Designing a minibinder for a bacterial DUF1330 domain-containing protein

The chosen site on this bacterial DUF1330 domain-containing protein mixes small nonpolar side chains with acidic and basic ones, spread over helix, strands and loops. A binder has to cover nonpolar surface without stranding nearby charges away from water or a partner. All structures and binding effects described here come from computation, and none has been measured.

Target sequence: MPKGYIVAMYREVKDPKRLAAYAELAGQAIKEAGAKILVRGGRVKALESAVEERTVILEFPSFDAALEYFEGPSYQKALAALGEGAVVRELRAVEGVD

Starting design: SEESEEELEEVLEELEELEEEVEEEEEEEEDEEDYYDAFWLLDQLMKVAKKEGLSPKEIYKEFKELFEVLPKNNIYISKLLIEKFKDFLKELAQ

Predicted complex (target, then binder):
Amino acid sequence: MPKGYIVAMYREVKDPKRLAAYAELAGQAIKEAGAKILVRGGRVKALESAVEERTVILEFPSFDAALEYFEGPSYQKALAALGEGAVVRELRAVEGVD
Amino acid sequence: SEESEEELEEVLEELEELEEEVEEEEEEEEDEEDYYDAFWLLDQLMKVAKKEGLSPKEIYKEFKELFEVLPKNNIYISKLLIEKFKDFLKELAQ
């Protein structure tokens, strides 16, 4: 079964306080989902057209598990704490290979 | 200005008091994963403060609110965060 991934690529943090509240709650949601943290705050080098800001990569047992995490009440609570406009980021779920 | 310099001195003194409060707390066993984001978040706060030209008191208010939501059970990490923030304020005054 292919793994599922959540990839977050930050571009700008406008409100660090709301981001901190989000990170605490999102960390709880990650533990509850049993997700594996592959990348969280490691060094970033822009190779082509990228912004040198934080990347997070989470691994899930499947693509559907990644969506369940995103749609789940624990993560949605974290999103509510983050609120609109606190960050500019790209966030996507993606299916891996076998 | 003289008022900005006075604000900075007041904030630095409050940071010294905060550091003393942290040192008075009992150390607890903690999960290092809980501190993954602490320095990154502080770095982001410092970037925003520079970009928006916040006053020392405004920056300290933001720092204190950030500090309150971070895990506080690791005295060593807490002190490093405070020292890094103090250094940032001193550099801004230059």

The starting design is a helical, glutamate-rich minibinder of 94 residues that the modelling cannot place reliably on the target. Each mutant is made from the best design so far, called the incumbent, and compared with it. Substitutions always refer to the binder.

1. What does E62M do in the binder's third helix? It is computed to be about neutral, and the starting design remains the incumbent. Methionine replaces a negative charge with a flexible nonpolar chain, but finds no lasting partner on the target.

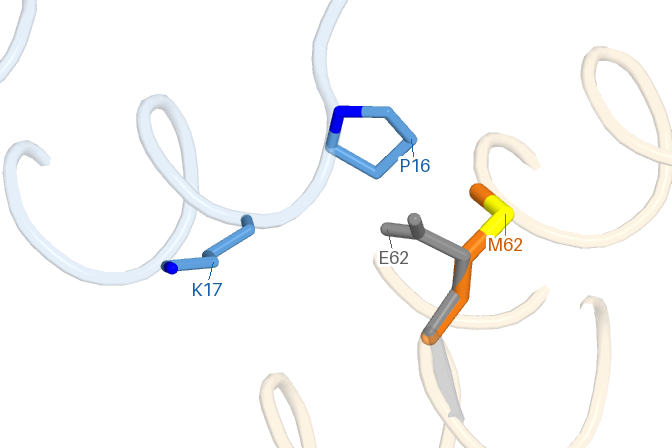
E62M near target Pro16 and Lys17, with the old side chain in gray, the new one in orange and target residues in blue. Dashes in these pictures mark polar contacts in a single prediction; a bond that most other predictions lack is treated as absent in the text.

2. How does V48L/K51Y fare in the second helix? This mutant is a poorer predicted binder and is set aside. It enlarges a nonpolar side chain and trades a positive charge for an aromatic ring. Neither it nor the incumbent docks reliably, so contacts cannot apportion the loss.

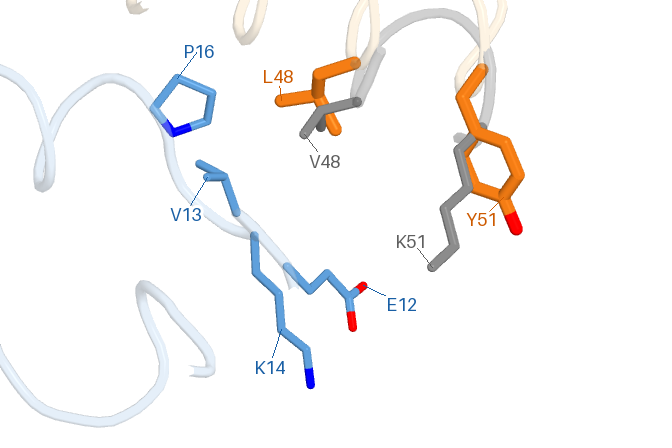
V48L/K51Y with target Glu12, Val13, Lys14 and Pro16.

3. What follows from putting two aromatic rings on that helix with D37Y/V48F? The pair is computed to be unfavorable and is dropped. Placement remains uncertain. Both this mutant and the previous one enlarge binder Val48, but each carries another substitution, so bulk at 48 is only a suspect.

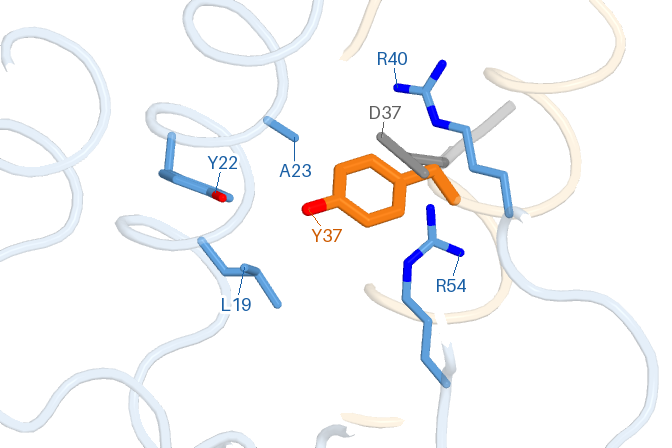
D37Y with target Leu19, Tyr22, Ala23, Arg40 and Arg54.

4. What happens when W40F/E62D shortens a side chain on each of these helices? Predicted binding is essentially unchanged, and the incumbent stays. The model does now show contacts: binder Phe40 rests against target Leu19 and Arg54, while binder Asp62 forms a salt bridge with target Lys17. Plausible contacts alone do not establish an improvement.

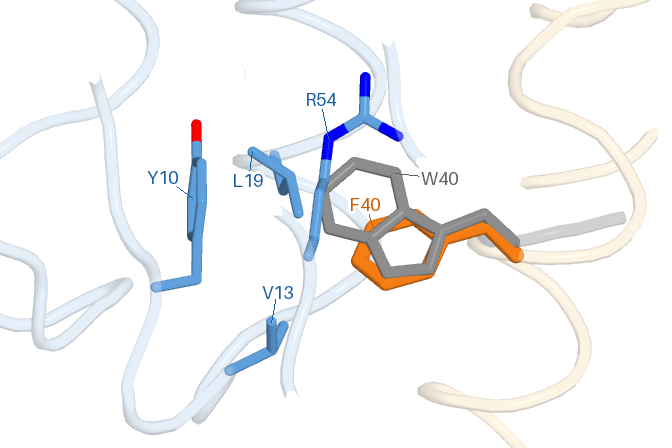
W40F with target Tyr10, Val13, Leu19 and Arg54.

5. Does E65D, in the third helix, matter? It is computed to make little difference and is not kept. Aspartate retains the charge on a shorter chain, and the binder's position is as uncertain as before.

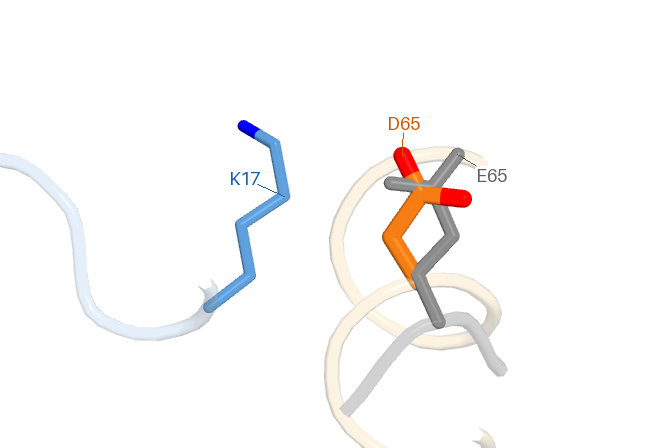
E65D beside target Lys17.

6. What about V69H, one turn farther along? This mutant is a far better predicted binder and becomes the incumbent. The previously unplaced binder now docks, with its His69 lying over target Ala20 and Ala21 and hydrogen-bonding to target Glu24. Histidine probably suits this spot because its flat ring can cover the small alanines while a ring nitrogen reaches the acid, a bond valine's side chain cannot make.

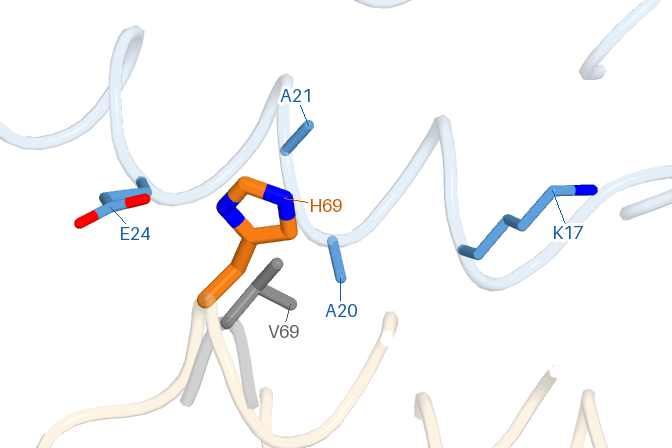
V69H with target Lys17, Ala20, Ala21 and Glu24.

7. How does the second helix respond to L45Y? The substitution is computed to be strongly unfavorable, so Leu45 stays. Tyrosine touches target Pro16 just as leucine does, but its neighbors change. Binder Leu66 loses Pro16, and binder Lys51 loses its salt bridge to target Glu12. A new bridge from binder Glu65 to target Lys17, and relief of the close approach between binder Glu62 and target Asp15, fail to compensate. The larger ring probably disturbs a close fit around the proline.

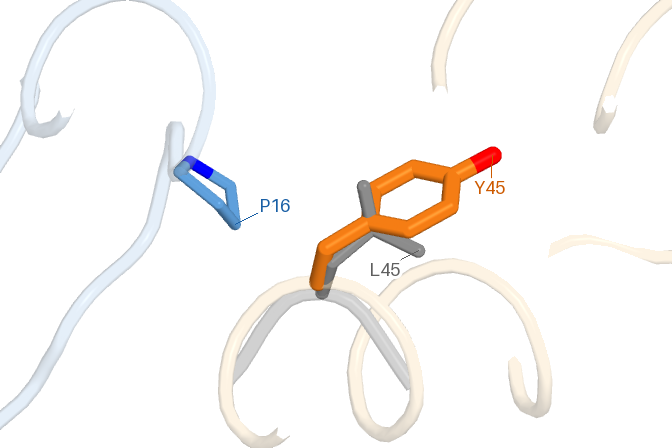
L45Y beside target Pro16.

8. What is the effect of E25L, in a binder loop? The mutant is a better predicted binder and takes over as the incumbent. Neither glutamate nor leucine makes sustained contact with the target, so the interface does not explain the gain. An effect on the binder's own fold or overall charge is possible.

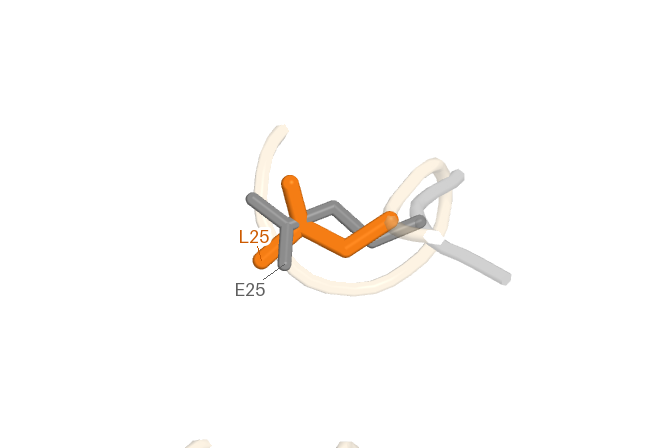
E25L, with no target residue close enough to draw.

9. What does W40F do alone? It is computed to be roughly neutral, and Trp40 is retained. The binder's tryptophan spans target Tyr10, Val13, Leu19 and Arg54, whereas the smaller phenylalanine keeps only Arg54. The contacts do not explain why that loss costs so little.

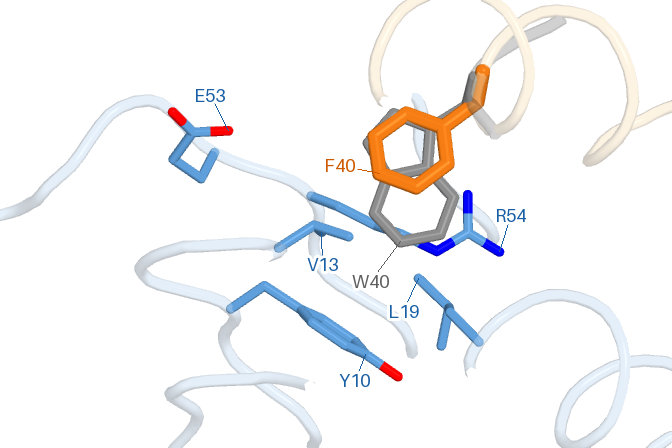
W40F with target Tyr10, Val13, Leu19, Glu53 and Arg54.

10. Does removing a third-helix charge with E58Q change anything? Predicted binding hardly moves, and the incumbent stands. Neither the acid nor the amide engages the target. Together with E25L, this suggests that removing negative charge is no general recipe.

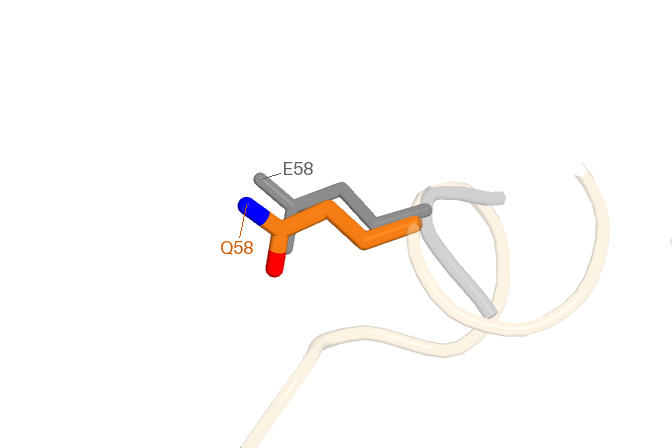
E58Q, with no target residue near enough to show.

11. How does L41I/K57L compare? The pair is computed to be favorable, and both substitutions pass into the new incumbent. In the second helix, binder Ile41 keeps leucine's contacts with target Leu19 and Ala20 and adds Pro16, while binder Trp40 loses target Val13. Position 57, in the third helix, stays clear of the target as either lysine or leucine. Isoleucine's branching may fit the nonpolar patch better, but neither substitution is tested alone, so the credit cannot be assigned.

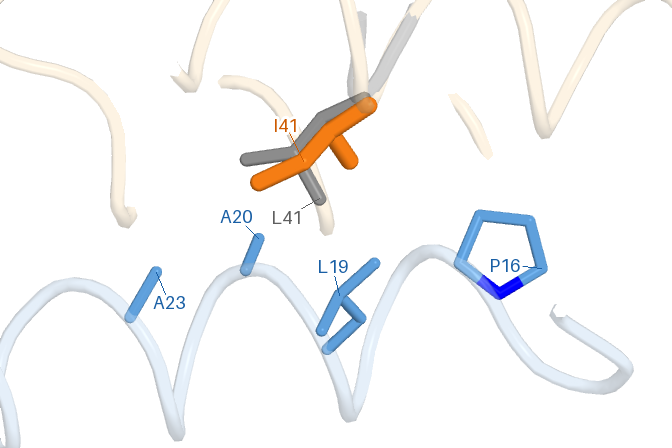
L41I with target Pro16, Leu19, Ala20 and Ala23.

12. What does W40F do in this background? Here it gives a poorer predicted binder and is discarded. Binder Trp40 contacts target Tyr10, Leu19 and Arg54, and phenylalanine exchanges Tyr10 for Val13. Losing Tyr10 cannot be the whole explanation, since that also happens in mutant 9 at little cost. The value of the larger ring seems to depend on the rest of the binder, perhaps on the neighboring Ile41.

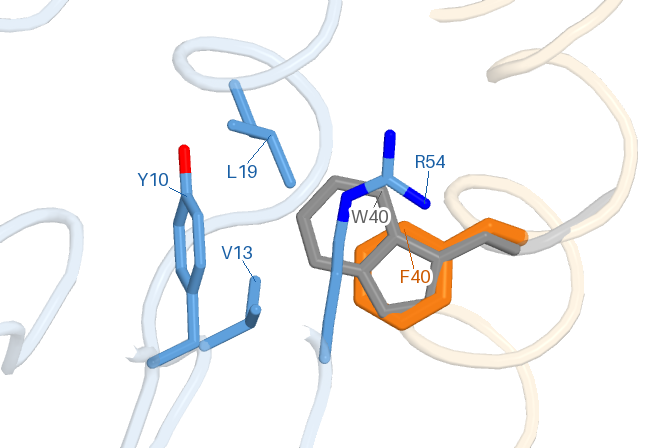
W40F with target Tyr10, Val13, Leu19 and Arg54.

13. What comes of Q44Y, one turn along the second helix? The mutant is a much poorer predicted binder, and the incumbent holds. Binder Gln44 fits against target Val13 and Pro16, but with tyrosine the complex can no longer be modelled reliably. A rigid ring probably cannot fit where the slender, flexible glutamine does, echoing L45Y next door.

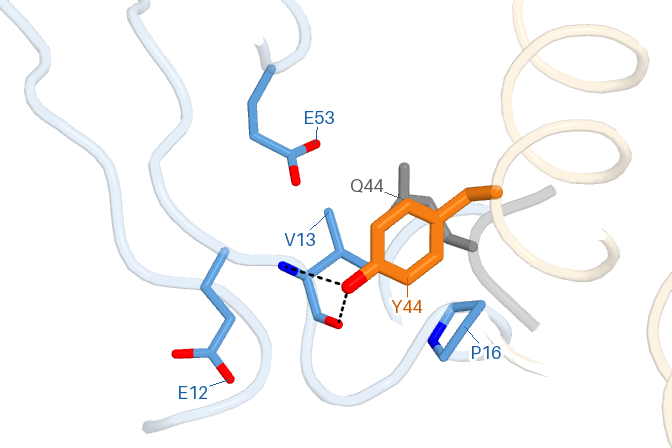
Q44Y with target Glu12, Val13, Pro16 and Glu53.

14. Does the charge reversal E68K register? Its computed effect is negligible, and it is not carried forward. Although it adjoins binder His69 in the third helix, position 68 forms no persistent target contact with either charge.

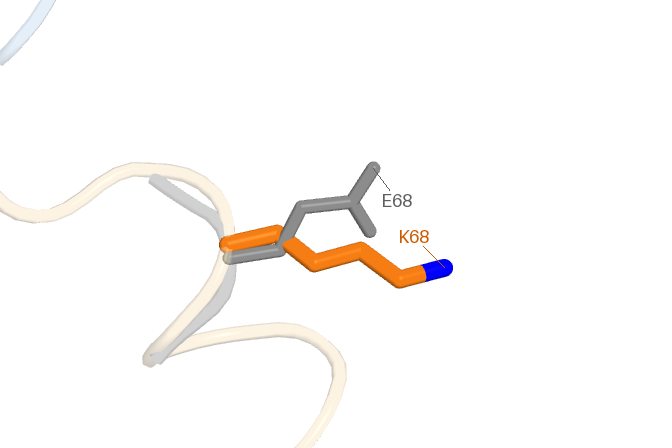
E68K, with no target residue within drawing range.

15. How does D37V fare in the second helix? It is computed to be unfavorable, so Asp37 remains. The binder's aspartate sits against target Ala23 and forms salt bridges with target Arg40 and Arg54, whereas valine only grazes these residues. Binder Trp40 regains target Val13, and binder Gln44 loses target Pro16. The likeliest cost is leaving the arginines without their counter-charge, which is also consistent with mutant 3, where tyrosine replaces this acid.

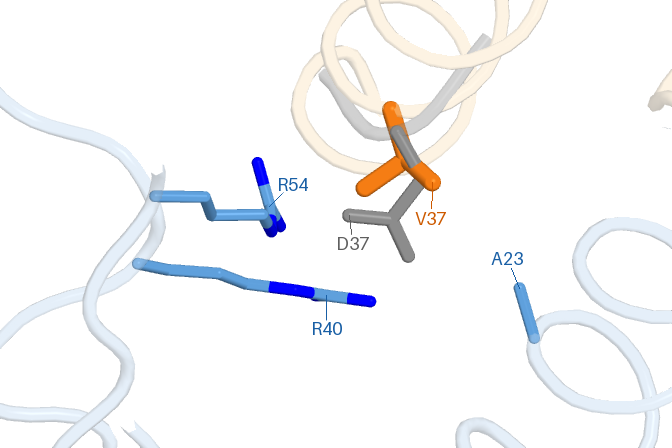
D37V with target Ala23, Arg40 and Arg54.

16. What does W40F/E62D do to the present incumbent? It yields a poorer predicted binder and is not adopted. Binder Phe40 again trades target Tyr10 for Val13. Binder Asp62 preserves the salt bridge to target Lys17 and avoids glutamate's close approach to target Asp15. Elsewhere, binder Lys47 loses its bridge to target Glu53, and binder Leu66 exchanges target Pro16 for Ala20. W40F alone is already unfavorable in this background, so E62D need not be at fault, but it provides no rescue.

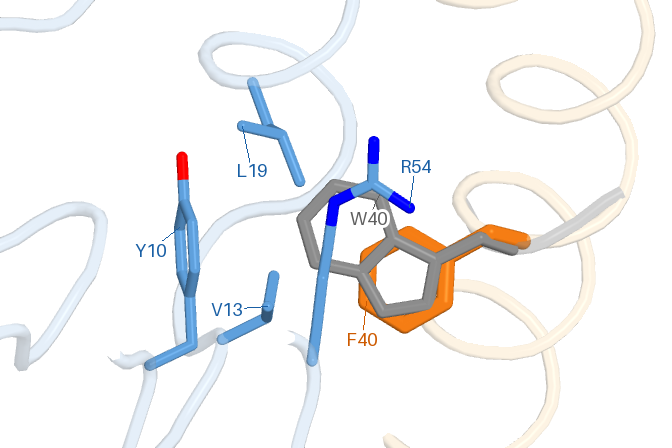
W40F with target Tyr10, Val13, Leu19 and Arg54.

17. What about L70M, in the loop after the third helix? The mutant and the incumbent are comparable predicted binders, so Leu70 stays. Leucine only brushes target Ala20, and methionine makes no stable contact. This position appears peripheral.

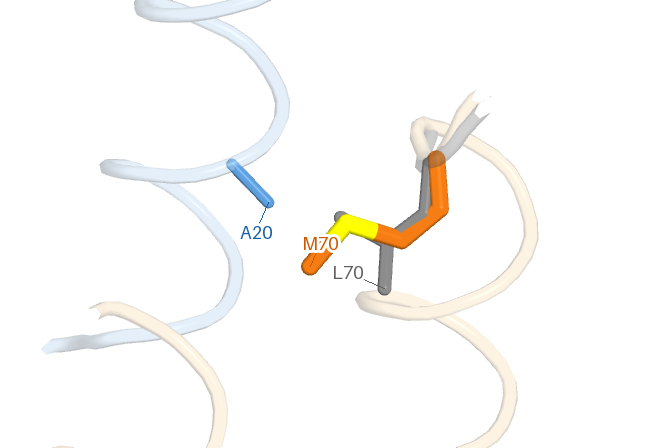
L70M near target Ala20.

18. What happens when E65L replaces an acid beside target Lys17? The substitution is computed to be about neutral, leaving the incumbent in place. Both side chains lie against the lysine, and the incumbent's glutamate forms no salt bridge with it. The contact probably relies on their hydrocarbon portions more than on charge.

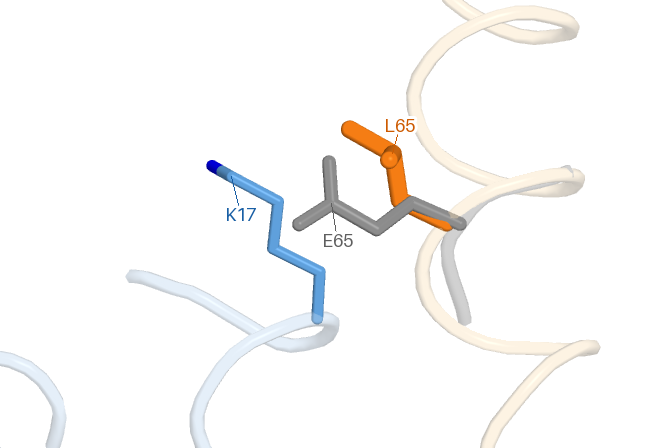
E65L beside target Lys17.

The best design overall carries E25L/L41I/K57L/V69H. It is a far better predicted binder than the starting design, and its interface is modelled with confidence.

Final design: SEESEEELEEVLEELEELEEEVEELEEEEEDEEDYYDAFWILDQLMKVAKKEGLSPLEIYKEFKELFEHLPKNNIYISKLLIEKFKDFLKELAQ

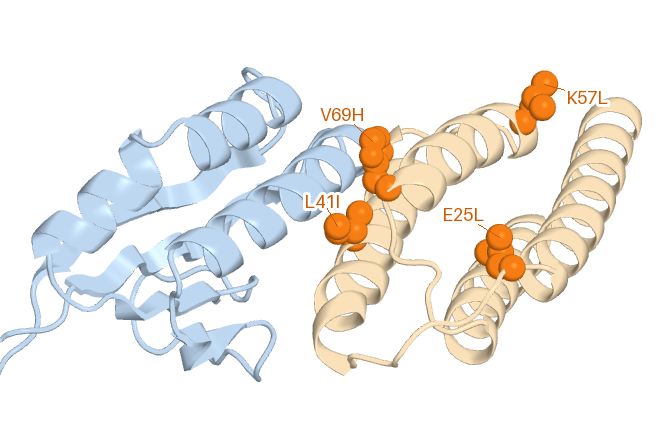
The whole final complex, with the target in pale blue, the binder in pale orange and the side chains that differ from the start as orange spheres.

The predictions favor a binder whose second and third helices fit closely around target Pro16 and the adjoining Leu19 and Ala20. Binder Ile41, Gln44, Leu45, Val48 and Leu66 all touch the proline, and this region appears to want aliphatic or slender side chains. Binder Trp40 covers target Tyr10, Leu19 and Arg54, and is preferred to phenylalanine in the final background.

Around that center, the predictions favor matched polar groups. Histidine at binder position 69, covering the alanines and bonding to target Glu24, brings the largest computed gain, and an acid at 37 suits target Arg40 and Arg54. Binder Lys47, Lys51 and Glu62 pair with target Glu53, Glu12 and Lys17, respectively, although their individual worth is not established. Leu25 and Leu57 accompany predicted gains without contacting the target, while binder positions 58, 65, 68 and 70 tolerate the substitutions tried. The predictions argue most strongly against tyrosine at 44 or 45, and also against removing the charge at 37 or shrinking Trp40. Enlarging Val48 deserves caution, though it is never tested alone.